Changing a nanobody against bacterial aldose epimerase

How does a binder fit a surface where acidic, basic and nonpolar side chains lie side by side? This site on a bacterial aldose epimerase poses that problem across several strands and loops, where covering a charged group means replacing the water around it.

Target sequence: MSRVTITIASDRVSADVAVDDGGRLAQLTVDGVELLVDDASAPPTGWGAYPMVPWAGRIRHGRFSFDGVEYRLPINFDHHAIHGVGFVLPWDVDDGSGDHLDLRLDLPSDERWPFGGVATQRFRVDDLGLTTELTVLAGDRAFPVSFGWHPWFRKPERLDFRPTAMYRRHDGVAADDLVPPPPPPWDDCFVNHEPVGLRIDGVELELTSSCDHWVVYDERTYATCVEPQTGPPDAFNIAVRRLEPGASMSAWYRIAVEPPA

Starting nanobody (VHH) sequence: EVQLVESGGGVVQPGGSLRLSCAASGFTLSLYFMYWYRQAAGIERELIASITRRGRTHYVDSVKGRFTISRDNSENTMYLQMNSLRAEDTGLYYCARISGSIFVNDEELLYWGQGTLVTVSS

This is the structural model for those sequences.
Amino acid sequence: MSRVTITIASDRVSADVAVDDGGRLAQLTVDGVELLVDDASAPPTGWGAYPMVPWAGRIRHGRFSFDGVEYRLPINFDHHAIHGVGFVLPWDVDDGSGDHLDLRLDLPSDERWPFGGVATQRFRVDDLGLTTELTVLAGDRAFPVSFGWHPWFRKPERLDFRPTAMYRRHDGVAADDLVPPPPPPWDDCFVNHEPVGLRIDGVELELTSSCDHWVVYDERTYATCVEPQTGPPDAFNIAVRRLEPGASMSAWYRIAVEPPA
Amino acid sequence: EVQLVESGGGVVQPGGSLRLSCAASGFTLSLYFMYWYRQAAGIERELIASITRRGRTHYVDSVKGRFTISRDNSENTMYLQMNSLRAEDTGLYYCARISGSIFVNDEELLYWGQGTLVTVSS
Repeated sequence: MSRVTITIASDRVSADVAVDDGGRLAQLTVDGVELLVDDASAPPTGWGAYPMVPWAGRIRHGRFSFDGVEYRLPINFDHHAIHGVGFVLPWDVDDGSGDHLDLRLDLPSDERWPFGGVATQRFRVDDLGLTTELTVLAGDRAFPVSFGWHPWFRKPERLDFRPTAMYRRHDGVAADDLVPPPPPPWDDCFVNHEPVGLRIDGVELELTSSCDHWVVYDERTYATCVEPQTGPPDAFNIAVRRLEPGASMSAWYRIAVEPPA
Repeated sequence: EVQLVESGGGVVQPGGSLRLSCAASGFTLSLYFMYWYRQAAGIERELIASITRRGRTHYVDSVKGRFTISRDNSENTMYLQMNSLRAEDTGLYYCARISGSIFVNDEELLYWGQGTLVTVSS
């Protein structure tokens, strides 16, 4: 069965959005060059560029306390709860045209995520690249929130990334302290306020975000992930961000591409 | 606060030269793709030249060979050297950087300066 995608495009840039597979980019193509790993046989964590919502990275043992109540999220990665629910759920299309797409997900109110709420994604392409915005809106209940993006870029020829600090990793989950970044390879969360540069098959990219937390995963020979997010992994335990009833929180991520030669 | 300030525009005869400047503040210019656009009366702004963070340049056909982008990282400033100017080069010239938030204001894919007017007339 073929994966259902919606394509948005400019003359140079094409984005294939797999709305039923977590509202992810299945592929991003610039001047005929494919930038993402698109492997139909990979698990949901291993391909495209997916939203991590309403938490990014691992929550230690799936456990956190909020407003005096203890919660347990489903364990789905080693001993932890990883990347929220959005990346494995179908998203509804709210609006779209040839160059933009708006998606919506009603967050569950069950053992996967007890708080409800709404997540939205906005995608826009032009000849300068792709921009996306992720928003979480609370309903009647306050909740902790973190989110971000997990793009599986094809292995770049060069990564220009100069973060100022790195979260120390403990059992695959961020610890509550920052250290000077060691040399790669990484599967780590960094503090970074500057653009990240990539070069893939001769295409130069500039990655920017409203987020100042970035996970870089470059241990694979075929791919590098560059993952802007609103907080560190395990944020519900080490860097809680509270969303009040009726409030929203947004972030954006931009993948800019060099103009044509 | 991100700010871009263009200068160096003026009145020049056909065949003449001008050098435009784009002073940046609130960010390090050399880390970003940077652009020059122009806007003739009654026409939408159009891209005419760009430079990547690694210094690779692009020019549209109508200016190729006549215009040159450069930058001075110590002054956080980008330049556009315009030679062999023609009447059709008349317009407002803007420098630009990709905006962080296109969803706050639909028309703002780019941060823009105020523009500098170039008039090519005899």

Numbering is sequential along each chain and follows no antibody scheme. All structures and outcomes here are computed, and none has been checked by experiment.

1. What follows from S99→W in the binder's CDR3? Prediction: The mutant ranks worse than the start. Serine only grazes target R254, and with tryptophan the model cannot place the nanobody reliably. The large ring may not fit here, and S99 stays.

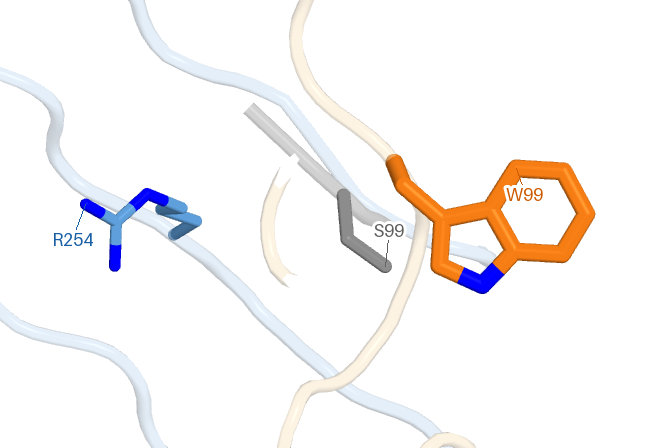
S99→W beside target R254, with the old side chain gray, the new one orange and target residues blue. Throughout, dashed lines are the polar contacts of just the one model drawn; the discussion ignores those that don't recur across predictions.

2. How does F103→Q in CDR3 fare? Prediction: It is expected to reduce affinity. Phenylalanine lies against target R122, T131, T132 and E133, whereas the glutamine mutant has no dependable binding geometry. A flexible amide probably covers these strands less well than a nonpolar ring.

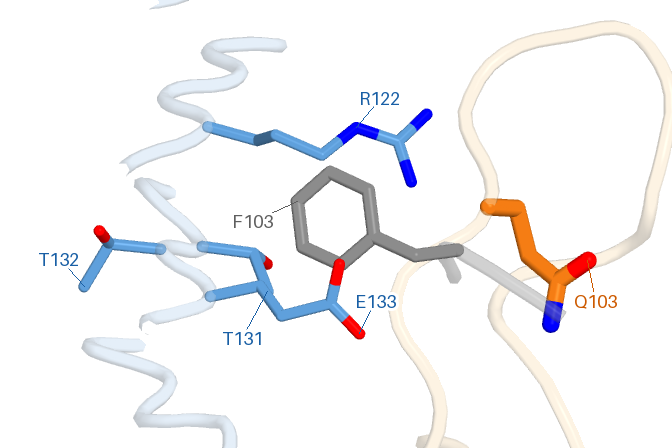
F103→Q with target R122, T131, T132 and E133.

3. What is the effect of S101→G in CDR3? Prediction: The change is neutral, by the model, and is not kept. Serine just brushes target W252, and glycine is similarly peripheral to T131 and W252, suggesting that the hydroxyl contributes little.

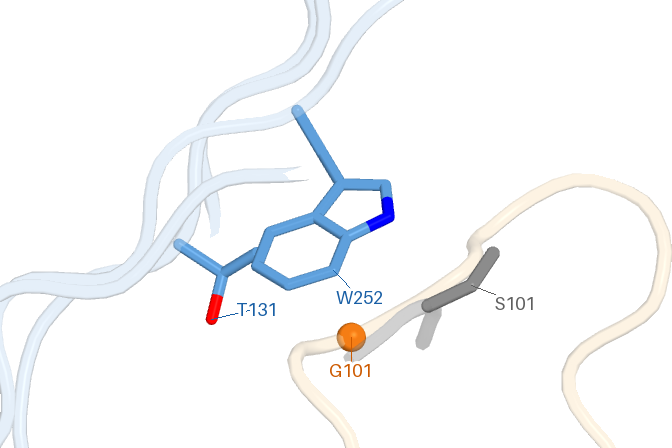
S101→G with target T131 and W252.

4. Where does H58→Y in CDR2 rank? Prediction: It ranks worse, leaving the start as the running best. Histidine rests on target P259 and hydrogen-bonds to the backbone of P260. Tyrosine yields no convincing complex, perhaps because its longer, rigid side chain cannot reproduce that bond.

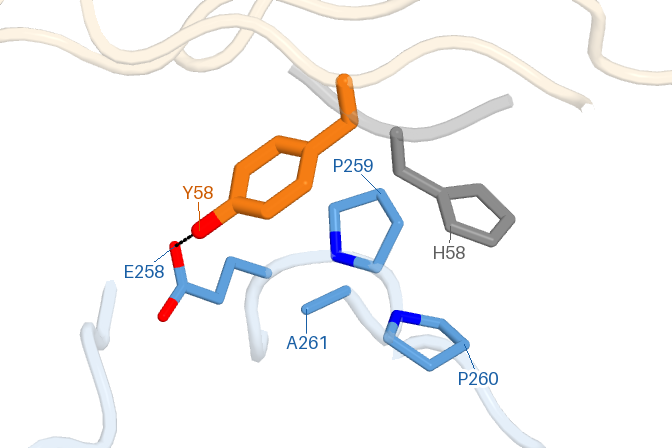
H58→Y with target E258, P259, P260 and A261.

5. What does H58→K do at the same position? Prediction: Binding is more likely, by the model, and this mutant becomes the running best. Lysine trades histidine's contacts for packing against target E258 and A261 and a salt bridge to E258. Elsewhere, binder framework residue L47 meets target P259, while binder Y35 leaves target L128. The new charge pair is a plausible source of the gain.

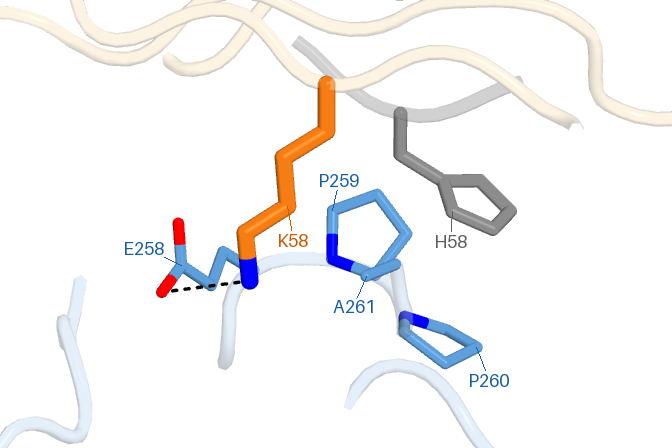
H58→K with target E258, P259, P260 and A261.

6. With K58 in place, how does L109→F in CDR3 compare? Prediction: It ranks worse and is dropped. Leucine contacts target R254, and phenylalanine keeps that contact while adding D126. These contacts do not explain the loss, but they show that touching more of the target need not help.

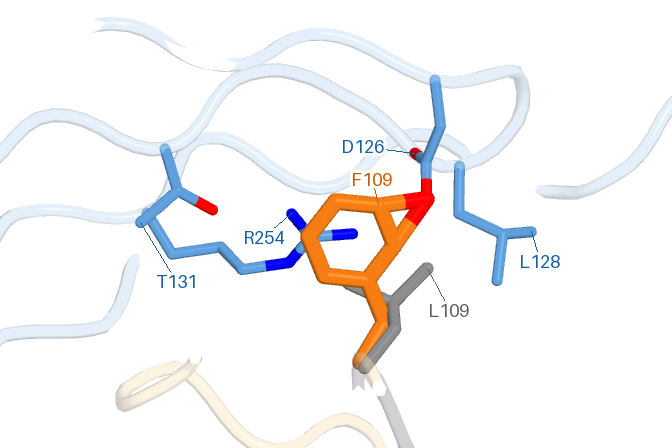
L109→F with target D126, L128, T131 and R254.

7. What comes of I98→P in CDR3? Prediction: The mutant is far less likely to bind, by the model. Isoleucine sits against target R254, while the proline mutant cannot be positioned with confidence. Proline removes the branched side chain and restricts the backbone, either of which could upset the base of the loop.

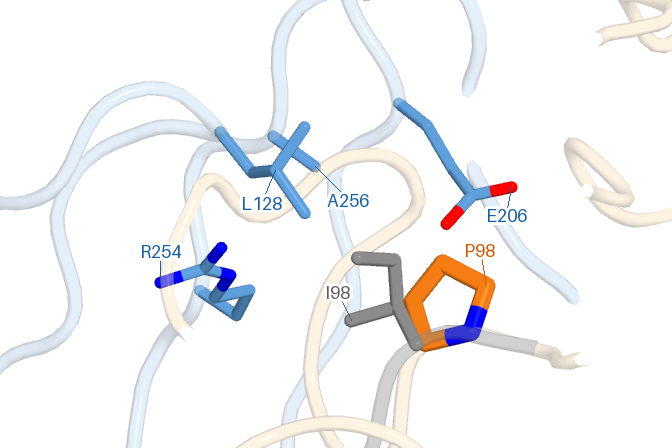
I98→P laid onto the earlier design's pose, with target L128, E206, R254 and A256.

8. How does the model treat Y32→F in CDR1? Prediction: Affinity is expected to fall sharply. Tyrosine leans on target P195, and without its hydroxyl the nanobody has no reliable placement. Phenylalanine could offer similar ring packing, so this contact leaves the size of the effect unexplained.

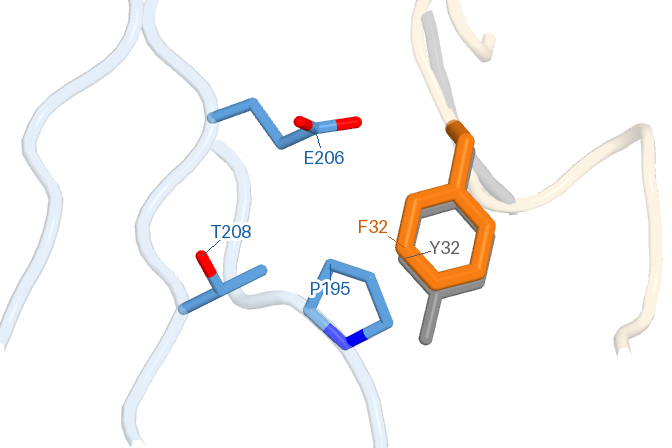
Y32→F with target P195, E206 and T208.

9. What happens with I98→W in CDR3? Prediction: It ranks far worse than the running best. Isoleucine's packing against target R254 again gives way to an uncertain complex. Since proline and tryptophan both fare badly, the position seems to need isoleucine's size and shape as well as its nonpolar character.

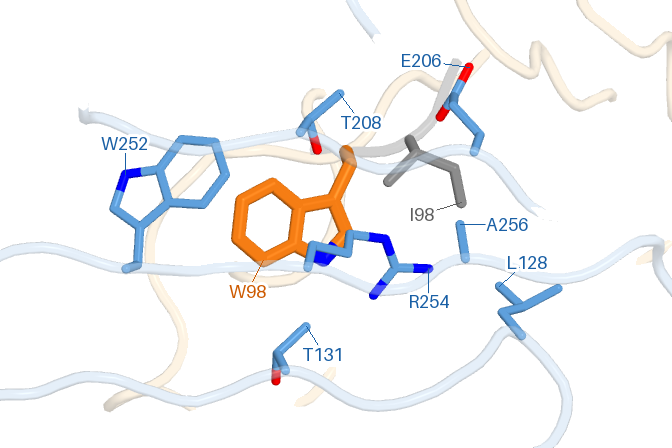
I98→W with target residues including L128, E206, W252 and R254.

10. How does L110→D in CDR3 affect the design? Prediction: The result is a large predicted loss. Leucine touches target L128, whereas the aspartate mutant finds no clear fit. A carboxylate is costly to strip of water, and a leucine neighbour presumably offers nothing in return.

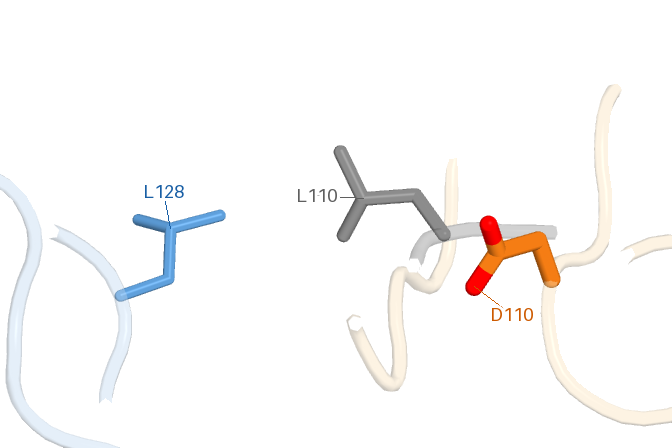
L110→D with target L128.

11. Where does F103→H in CDR3 stand? Prediction: The change is predicted to be deleterious. In the running best, phenylalanine contacts target R122, R124, T131, T132, E133 and W252, but with histidine the arrangement is uncertain. Taken with glutamine, this suggests that polar replacements suit the patch poorly, even when aromatic.

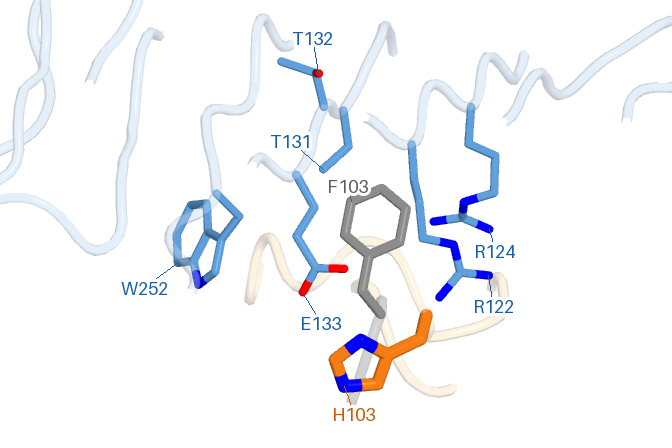
F103→H with target R122, R124, T131, T132, E133 and W252.

12. What follows from R54→S in CDR2? Prediction: It is expected to enhance affinity and joins K58 in the running best. Arginine forms a salt bridge with target D160 but also presses against the like-charged R158. Serine instead hydrogen-bonds to target R199 and E204, and binder T52 gains a hydrogen bond to E204. Relief of repulsion and the new bonds probably outweigh the lost salt bridge.

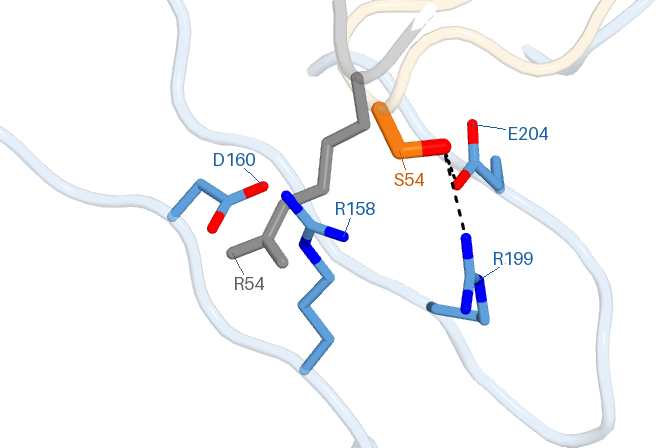
R54→S with target R158, D160, R199 and E204.

13. How does I102→P in CDR3 fare? Prediction: It ranks about the same, so I102 stays. Isoleucine contacts target R124 and T131, while proline contacts T131 and W252, and binder S99 gains a backbone hydrogen bond to target R254. The exchanges appear to balance.

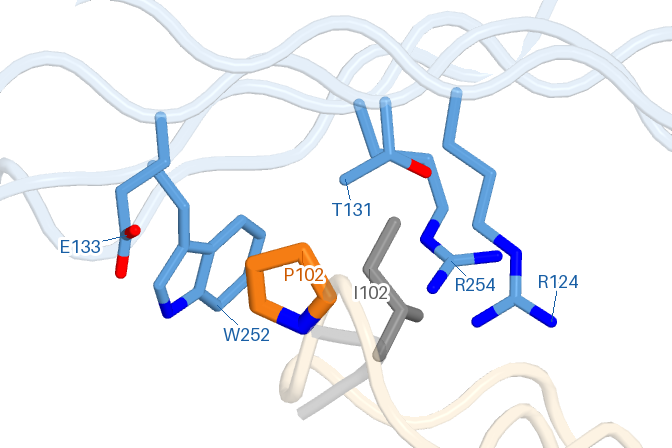
I102→P with target R124, T131, E133, W252 and R254.

14. What is the effect of G100→P in CDR3? Prediction: It brings a predicted gain and is carried forward. Glycine and proline both only skim target W252, but contacts shift elsewhere. Binder I102 moves from target T131 to W252, and binder V104 gains packing against target E133 and a backbone hydrogen bond to R124. Binder L31 and I98 lose touch with target P195 and L128, respectively. Proline may act indirectly, by holding the loop in a useful shape.

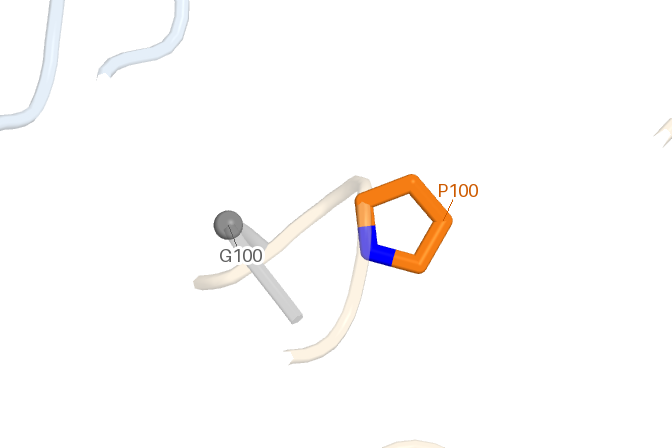
G100→P with the old binder laid onto the new pose and no target residue close enough to draw.

15. Where does R56→Y in CDR2 rank? Prediction: It ranks far worse and is not kept. Although near the like-charged target R199, arginine forms salt bridges with E204 and E258 and hydrogen-bonds to the backbone of G202. Tyrosine hardly reaches the two glutamates. Binder F33 also loses its contact with target E258, and binder S54 its hydrogen bond to target R199. The positive charge likely anchors this part of the interface.

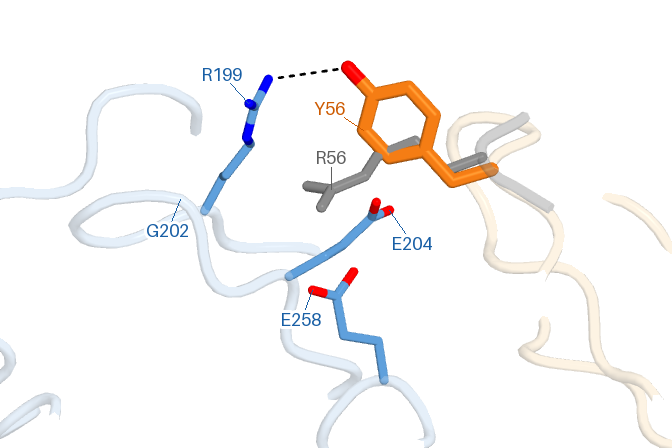
R56→Y with target R199, G202, E204 and E258.

The best design overall is R54→S/H58→K/G100→P, which ranks far better than the start and has a confidently predicted interface.

Final sequence: EVQLVESGGGVVQPGGSLRLSCAASGFTLSLYFMYWYRQAAGIERELIASITRSGRTKYVDSVKGRFTISRDNSENTMYLQMNSLRAEDTGLYYCARISPSIFVNDEELLYWGQGTLVTVSS

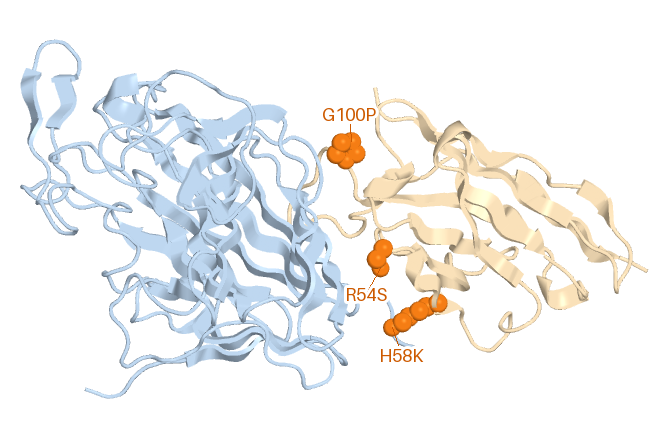
The whole final complex, with the target pale blue, the binder pale orange and side chains that differ from the start as orange spheres.

What does this target want from a binder? In CDR2, the predictions favor positive side chains at 56 and 58, facing the acidic patch of target E204 and E258, and a small hydrogen-bonding residue at 54. In CDR1 they favor tyrosine at 32, against target P195. Binder F33 covers target E204 to E206, and binder Y35, L47 and S50 gather around target P259, though these positions are untested.

In CDR3, the predictions favor isoleucine at 98 against target R254, proline at 100, and leucines at 109 and 110, while 101 and 102 tolerate the changes tried. Phenylalanine is preferred at 103 in the earlier designs, although in the final complex binder V104 occupies its patch on target R122 and T131 to E133.

The model disfavors bulky rings at binder positions 98, 99 and 109, proline at 98, tyrosine at 56 or 58, aspartate at 110 and removal of the Y32 hydroxyl. It also favors judging each charge by all its neighbours: arginine 56, paired with two glutamates, is worth keeping, whereas arginine 54, pressed against a target arginine, is better replaced despite its salt bridge.